# Fitting two helices to a SURF1-like protein

A phenylalanine sits beside a leucine on a loop of our target, a SURF1-like protein from Bosea. Facing them is a 63-residue minibinder with two helices. The structures here are computed, not measured, so read every effect on binding as a prediction.

Target: MRRLSLWTLPVVLALGLFLQSYENAWEWWRSRELFAREVPASAAASLGGAEWKLTGLRRVAERSDGRAVMLLDMEAVVRDPEAFALLPCRLVLEAPDGRRWSPQFLTPSEVNRLPERRGLTIPTCTQALASKPAAGATLRIGEGFVLPAGTAGEVRPVLSLPAERPRYLRFQVPG

Starting binder: KKIKKKILKIIQKMIIKMKEKLQKLKNKVDENPEDKELYKIVQMMEKILKKLDKKLQKLLEDF

Predicted structure:
Amino acid sequence: MRRLSLWTLPVVLALGLFLQSYENAWEWWRSRELFAREVPASAAASLGGAEWKLTGLRRVAERSDGRAVMLLDMEAVVRDPEAFALLPCRLVLEAPDGRRWSPQFLTPSEVNRLPERRGLTIPTCTQALASKPAAGATLRIGEGFVLPAGTAGEVRPVLSLPAERPRYLRFQVPG
Amino acid sequence: KKIKKKILKIIQKMIIKMKEKLQKLKNKVDENPEDKELYKIVQMMEKILKKLDKKLQKLLEDF
């Protein structure tokens, strides 16, 4: 028994809606970070043609609204500049319950006012990768975050590169 | 396809440069908080540039 176009229209619409949702699901899957490599405190680990080392994660200030300003410091030693993608670097802070905070677009004022950062321009991760560094170069990377003060002591840095997904690094914080 | 990727990379370099200039301006505002007009300008420019950067990063992930 053949069905008329009336029944094929709902099926085509459902398929069309699925294909539209496929972009969202594919984007979600590509952004999935499934294979975490735990990096011991003060150790370096390879990802994306560089060796990455957490050099600092600290609370810089607490704002009156109960949010903490965090400064994440990383070093990357470039091993393979051709493997260094120009694609976005993704550094986030992750709570044990899986919540994640992205870096502030501009460095928070509290970080800018730190005496050790006076007169220095420390790039974000994406800016450092975009500089096309030579093999053997050491890149210093700084990212500022704003997150609830109660979570500041339990977050851990997570680094992913789009070309390396689903593999990513999770850094242990000293102390 | 190759042309689109090249154009997006050029735009990325422009956004990175603009972000550096905006960060320097924010550093000046942070040193002189009494200039509230400049603070408002920095906030407005940050919102615009952040939206552009977010759209660009989304487009770049398709490559």
């Amino acid at each position: 028994m053949r069905r008329l176009s009336l029944w094929t229209l709902p099926v085509v619409l459902a398929l069309g809606l699925f294909l539209q949702s496929y972009e969202n699901a594919w984007e979600w899957w590509r952004s999935r970070e499934l294979f975490a490599r735990e990096v011991p405190a003060s150790a370096a680990a390879s990802l994306g043609g560089a060796e990455w080392k957490l050099t600092g994660l600290r609370r810089v200030a607490e704002r009156s609204d109960g949010r903490a300003v965090m400064l994440l410091d990383m070093e990357a030693v470039v091993r393979d500049p051709e493997a260094f993608a120009l694609l976005p670097c993704r550094l986030v802070l992750e709570a044990p319950d899986g919540r994640r905070w992205s870096p502030q677009f501009l460095t928070p004022s509290e970080v800018n006012r730190l005496p050790e950062r006076r007169g220095l321009t420390i790039p974000t991760c994406t800016q450092a990768l975009a500089s096309k560094p030579a093999a053997g170069a050491t890149l210093r990377i700084g990212e500022g975050f704003v997150l609830p003060a109660g979570t500041a002591g339990e977050v851990r840095p997570v680094l992913s590169l789009p070309a390396e997904r689903p593999r990513y690094l999770r850094f242990q914080v000293p102390g | 396809k190759k042309i689109k990727k090249k154009i997006l990379k050029i735009i990325q370099k422009m956004i990175i440069k603009m972000k550096e200039k905006l960060q320097k301006l924010k550093n000046k505002v942070d040193e002189n908080p009494e200039d509230k007009e400049l603070y408002k300008i920095v906030q407005m420019m940050e919102k615009i540039l952040k939206k552009l950067d977010k759209k660009l990063q989304k487009l770049l992930e398709d490559f």

That pair is the target's F105 and L106. Nearby, the target offers polar groups at T107, S109 and N112, and greasy surface at L86, L87 and P88. Each step makes several swaps in the template, our best binder so far.

## Around the target's F105 and L106

What is the verdict on L22M, K50L, L60F and F63G?

Result: Predicted to be detrimental. In the template, binder L22 rests on target L106 and binder K50 on target F105, while positions 60 and 63 make no lasting contact. The variant has no reliable pose, so we cannot trace the cause. The template stays.

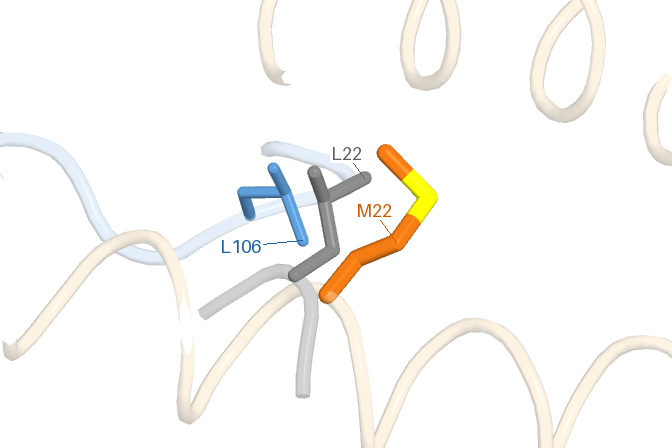
L22M beside target L106, with the old side chain gray, the new one orange and the target's residues blue. In every panel, a dashed line is a polar contact in that particular model; the text follows the consensus of the predictions, so the two can differ.

What is the binding outcome of Q12V, L22G, D30W and K58L?

Result: A large predicted reduction, and we discard them. Binder D30 had hydrogen-bonded to target S109 and N112 and paired with target R113. Tryptophan lacks its carboxylate, and glycine at 22 has no side chain to offer target L106. Either could matter, but the model finds no trustworthy pose.

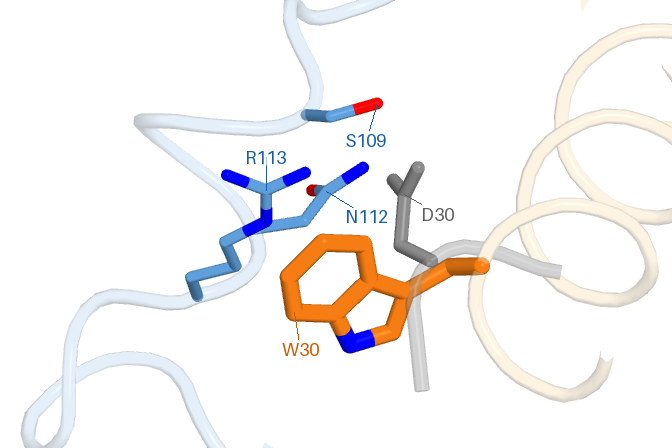
D30W with target S109, N112 and R113.

Would K13R, I15V and E46K disrupt binding?

Result: No, they are predicted to enhance it, and all three enter the template. Binder 13 remains positive near target K132, 15 remains clear of the target, and 46 still leans on target L106 despite its reversed charge. Binder D30 even loses a backbone hydrogen bond to target R113. These contacts leave the gain unexplained.

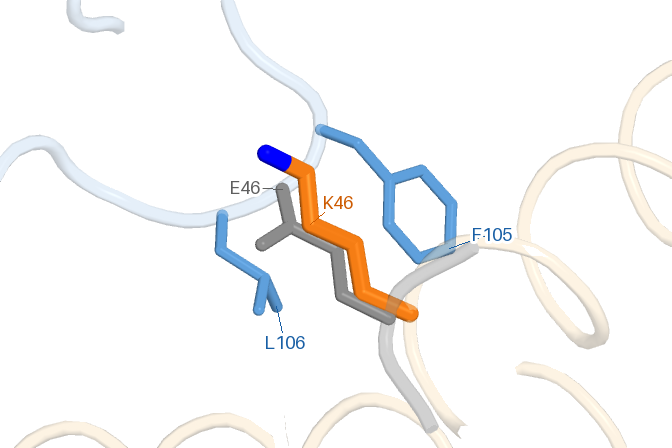
E46K near target F105 and L106.

What happens when the binder carries K9Q, E20I and D53F?

Result: Predicted binding stays about level, so the template stands. Binder F53 keeps the aspartate's contact with target F105 and also reaches T126. But binder Q9 only grazes target A85 and L86, where lysine had packed against L86, and binder I20 merely brushes target Q127, as glutamate did. Small gains and losses may cancel.

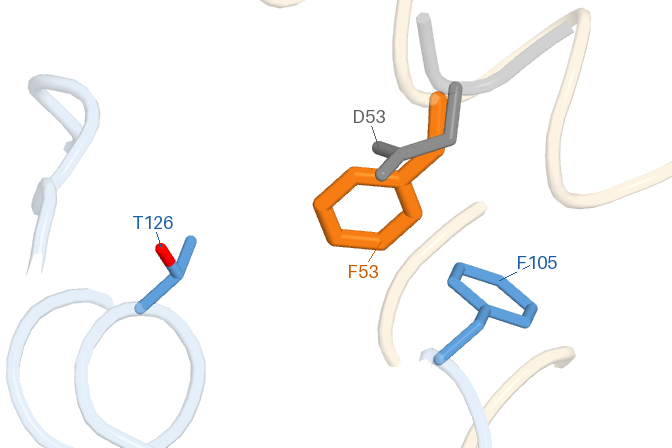
D53F with target F105 and T126.

Would you expect L22V, D30Y, D53N and Q57S to help the binder engage?

Result: No, they should hinder engagement badly, and we keep none. Valine shortens the binder's reach toward target L106, and tyrosine replaces the small acid that bonded to target S109 and N112. With no dependable pose, these are only suspects, alongside the swaps facing target F105 and P88.

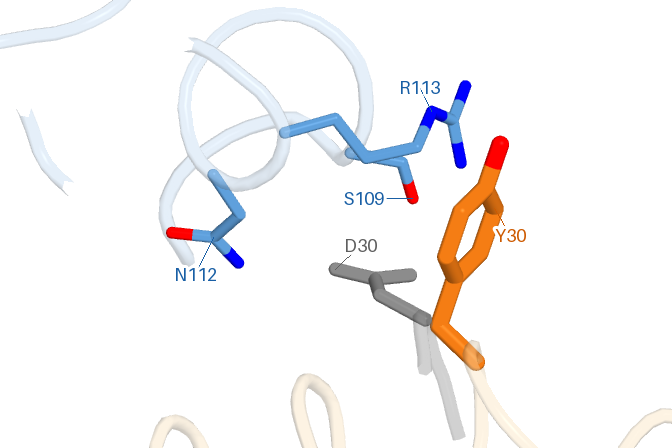
D30Y laid onto the earlier design's pose, with target S109, N112 and R113.

## The target's L87, Q127 and their neighbors

Is K9Q, Q12M, E20I and D53F a gain-of-affinity combination?

Result: Yes, predicted affinity improves, and all four join the template. We have seen this set without Q12M, and it was neutral, so methionine makes the difference in this background. Binder Q12 only skimmed target L86 and T126; M12 packs against L87, a natural partner for a flexible, nonpolar chain. Binder I20 now settles against target Q127, and F53 again spans target F105 and T126.

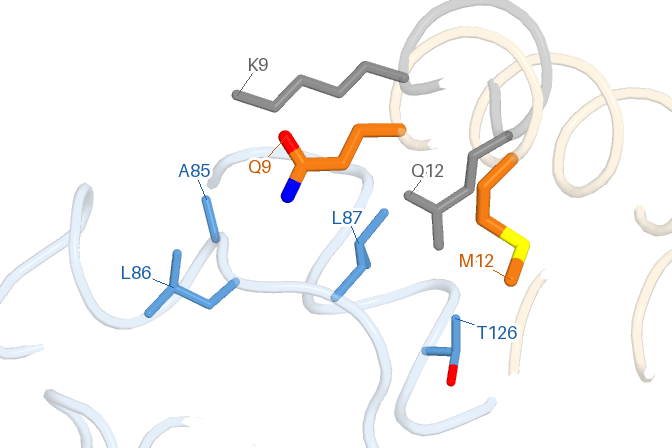
K9Q and Q12M with target A85, L86, L87 and T126.

What is the verdict on Q9Y, K46I and K50Y?

Result: Strongly detrimental in the prediction, so the template stays. Binder 9 trades a light touch on target L87 for packing on L86, while 46 and 50 keep their partners, target L106 and F105. Contacts alone do not explain the drop. Removing two lysines may matter, since lysine can pack with its stem while its tip stays in water.

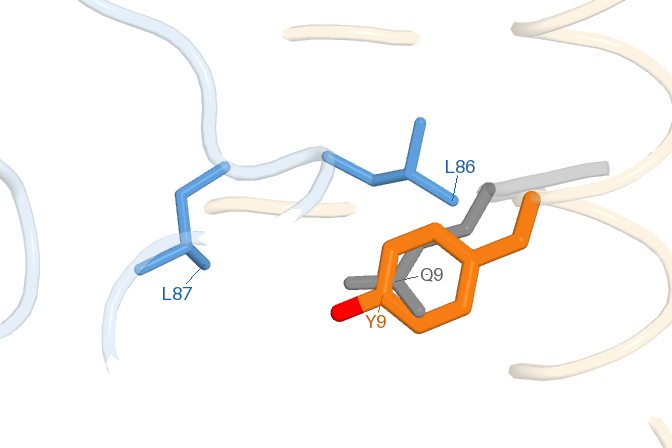
Q9Y beside target L86 and L87.

What is the binding outcome of R13S, I16F and E61H?

Result: A steep predicted reduction, and none is kept. Serine gives up binder R13's packing against target L87 and K132, and histidine loses binder E61's contact with target P88 and salt bridge to R90. Binder F16 still meets target T126, Q127 and A130, but the pose shifts and binder M12 leaves target L87. The larger ring may be crowding the interface.

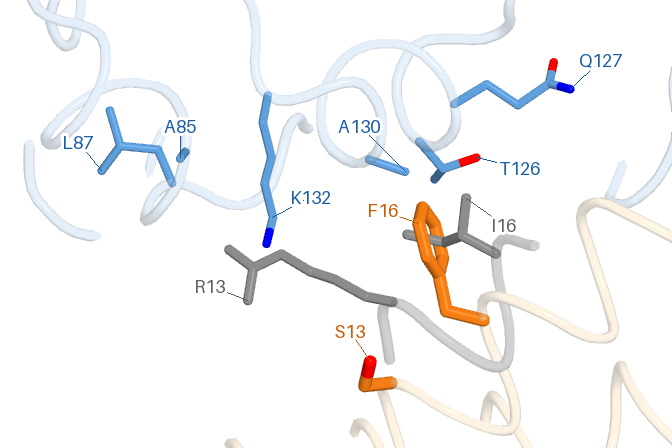
I16F and R13S with target A85, L87, T126, Q127, A130 and K132.

Would I16T, K19E, N27L and K46W disrupt binding?

Result: Yes, severely in the model, and we drop them. Binder K19 had donated a hydrogen bond to the backbone of target F105, which glutamate cannot do. Binder L27 touches target N112 but lacks asparagine's hydrogen bond. Binder 16 loses target T126, and M12 loses target L87. Binder W46 adds target F105 to its contacts, which evidently does not compensate.

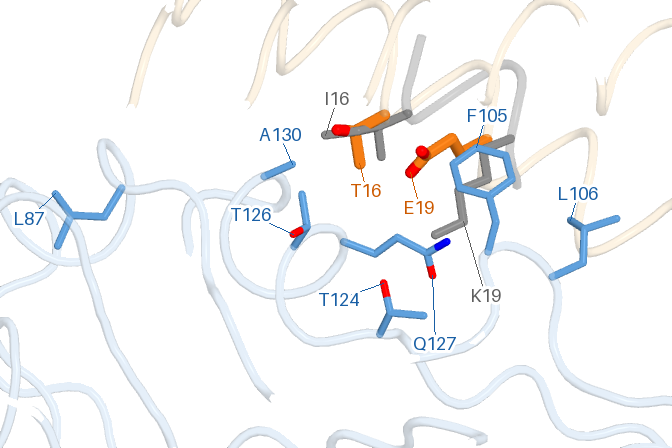
I16T and K19E with target L87, F105, L106, T124, T126, Q127 and A130.

## The polar contacts, from target R90 to N112

What happens when the binder carries D30N, Q57M and E61W?

Result: Binding probably deteriorates sharply, so the template holds. Binder D30 had bonded to target S109 and N112, Q57 and E61 had lain against target P88, and E61 had paired with target R90. Removing both acids may cost polar anchoring at opposite ends of the site, though no credible pose emerges to check.

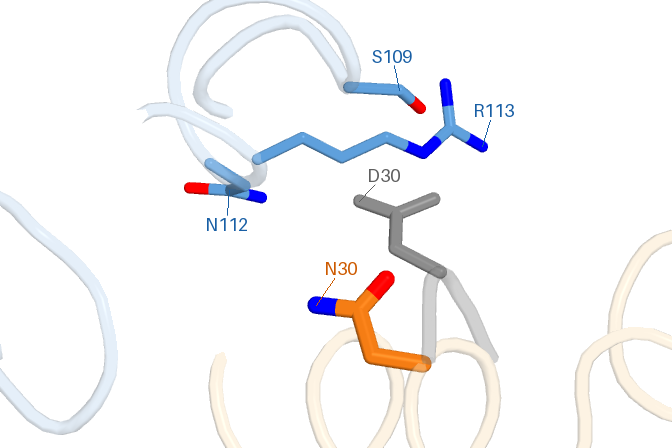
D30N laid onto the earlier design's pose, with target S109, N112 and R113.

Would you expect M12N, K19L and E61K to help?

Result: No, they should hinder engagement, and we leave them behind. Binder N12 loses methionine's hold on target L87. Binder L19 still packs against target F105 but cannot bond to its backbone. The pose shifts, and binder 61 exchanges its salt bridge to target R90 for a position near the like-charged R165. Each is a plausible cost.

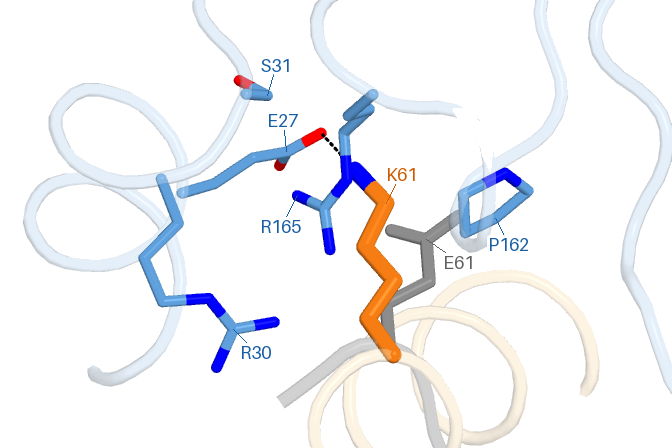
E61K, with the old binder laid onto the new pose, near target E27, R30, S31, P162 and R165.

Is I16Y, Q23L and K50W a gain-of-affinity combination?

Result: No, predicted affinity falls a long way, and the template stays. Binder Q23 had hydrogen-bonded to both backbone and side chain of target T107; leucine only packs against target L106 and Q127. Binder Y16 loses target Q127 and A130, while W50 keeps target F105. Binder M12, N27 and F53 lose contacts too, suggesting a poorer fit overall.

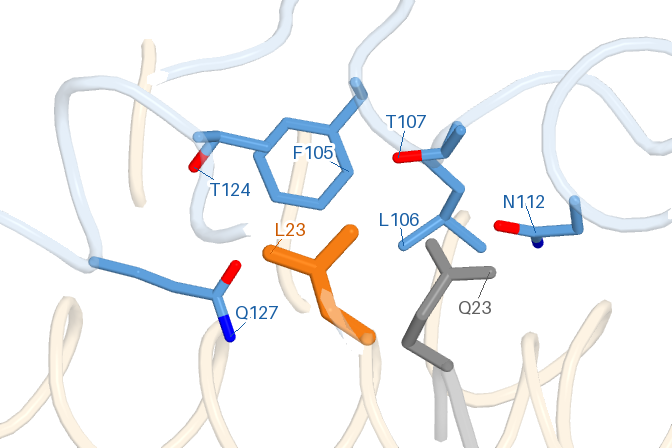
Q23L with target F105, L106, T107, N112, T124 and Q127.

What is the verdict on Q23F and F53Y?

Result: Predicted to be very detrimental, and neither survives. Phenylalanine at binder 23, like leucine, lacks the amide that bonded to target T107. Tyrosine adds a hydroxyl to the binder ring lying against target F105 and T126. Lacking a convincing pose, we cannot separate the two.

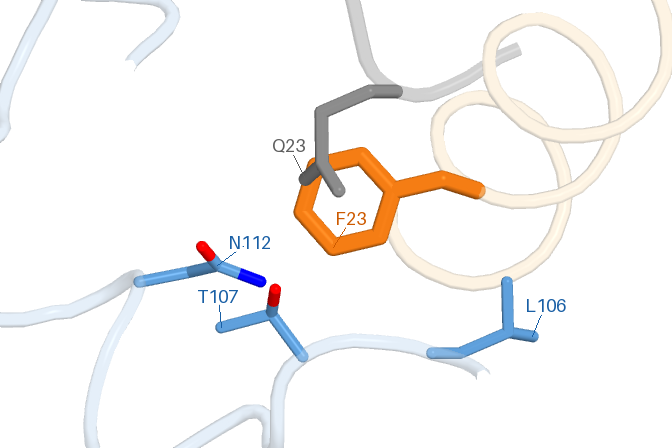
Q23F with target L106, T107 and N112.

What is the binding outcome of R13S, D30E and F53E?

Result: A large predicted reduction, so we keep the template. Binder E30 retains the charge and a hydrogen bond to target S109 but loses N112, hinting that length matters. Binder E53 keeps target F105 but loses T126. Binder S13 gives up target L87 and K132, and M12 again leaves L87.

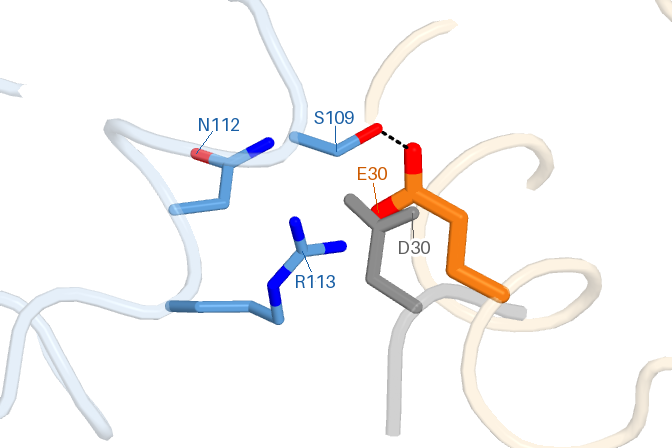
D30E with target S109, N112 and R113.

## The helix faces and the termini

Would I16V, L49I and D62A disrupt binding?

Result: No, they are predicted to enhance it, and we carry all three forward. Binder V16 keeps target Q127 and A130 while releasing T126, I49 meets target F105 as leucine did, and A62 newly grazes target R165. Threonine at 16 had the same partners in a losing variant, so a compact, nonpolar chain may suit this spot, but no swap is isolated.

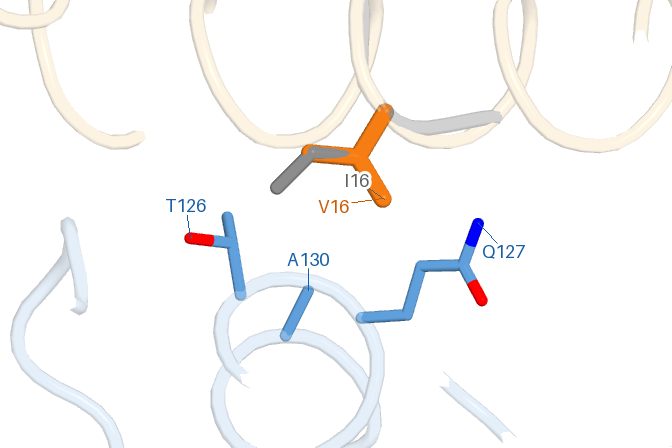
I16V, with the old binder laid onto the new pose, beside target T126, Q127 and A130.

What happens when the binder carries K1S and F63M?

Result: Binding probably improves, and both enter the template. Binder 1 makes no lasting contact before or after, 63 gives up a faint touch on target R165, and binder E61 loses a backbone hydrogen bond to that arginine. Nothing in these contacts accounts for the gain.

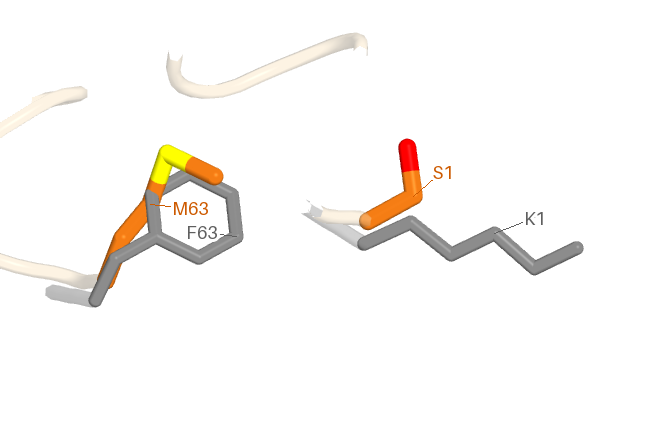
F63M and K1S, with no target residue close enough to be drawn.

## What this target wants

This template is the best design overall, predicted to bind far better than the start, with a confidently modeled interface.

Final binder: SKIKKKILQIIMRMVVKMKIKLQKLKNKVDENPEDKELYKIVQMMKKIIKKLFKKLQKLLEAM

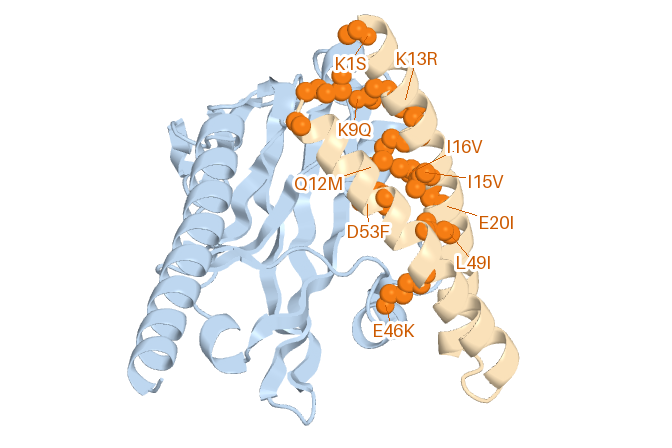
The whole final complex, with the target pale blue, the binder pale orange and side chains that differ from the start as orange spheres.

The predictions favor covering target F105 and L106 with nonpolar surface, supplied by binder L22, I49 and F53 and the stems of K46 and K50. Beside that cover they favor well-fitted polar groups: binder K19 for the backbone of target F105, Q23 and K26 for T107, and N27 and D30 for the stretch from S109 to N112.

At target L87, the best-supported choice is methionine at binder 12, flanked by Q9 and R13, which finish hydrogen-bonded to the target's backbone. Binder V16 and I20 give aliphatic cover around target Q127, while Q57, L60 and E61 lie against target P88.

The predictions discourage aromatic rings at binder 16, serine at 13, removing the acid at 61, and replacing K19, L22, Q23 or D30. Those swaps always came with others, so each warning is an inference. Above all, the modeled outcomes argue against trading a fitted hydrogen bond for greasy bulk.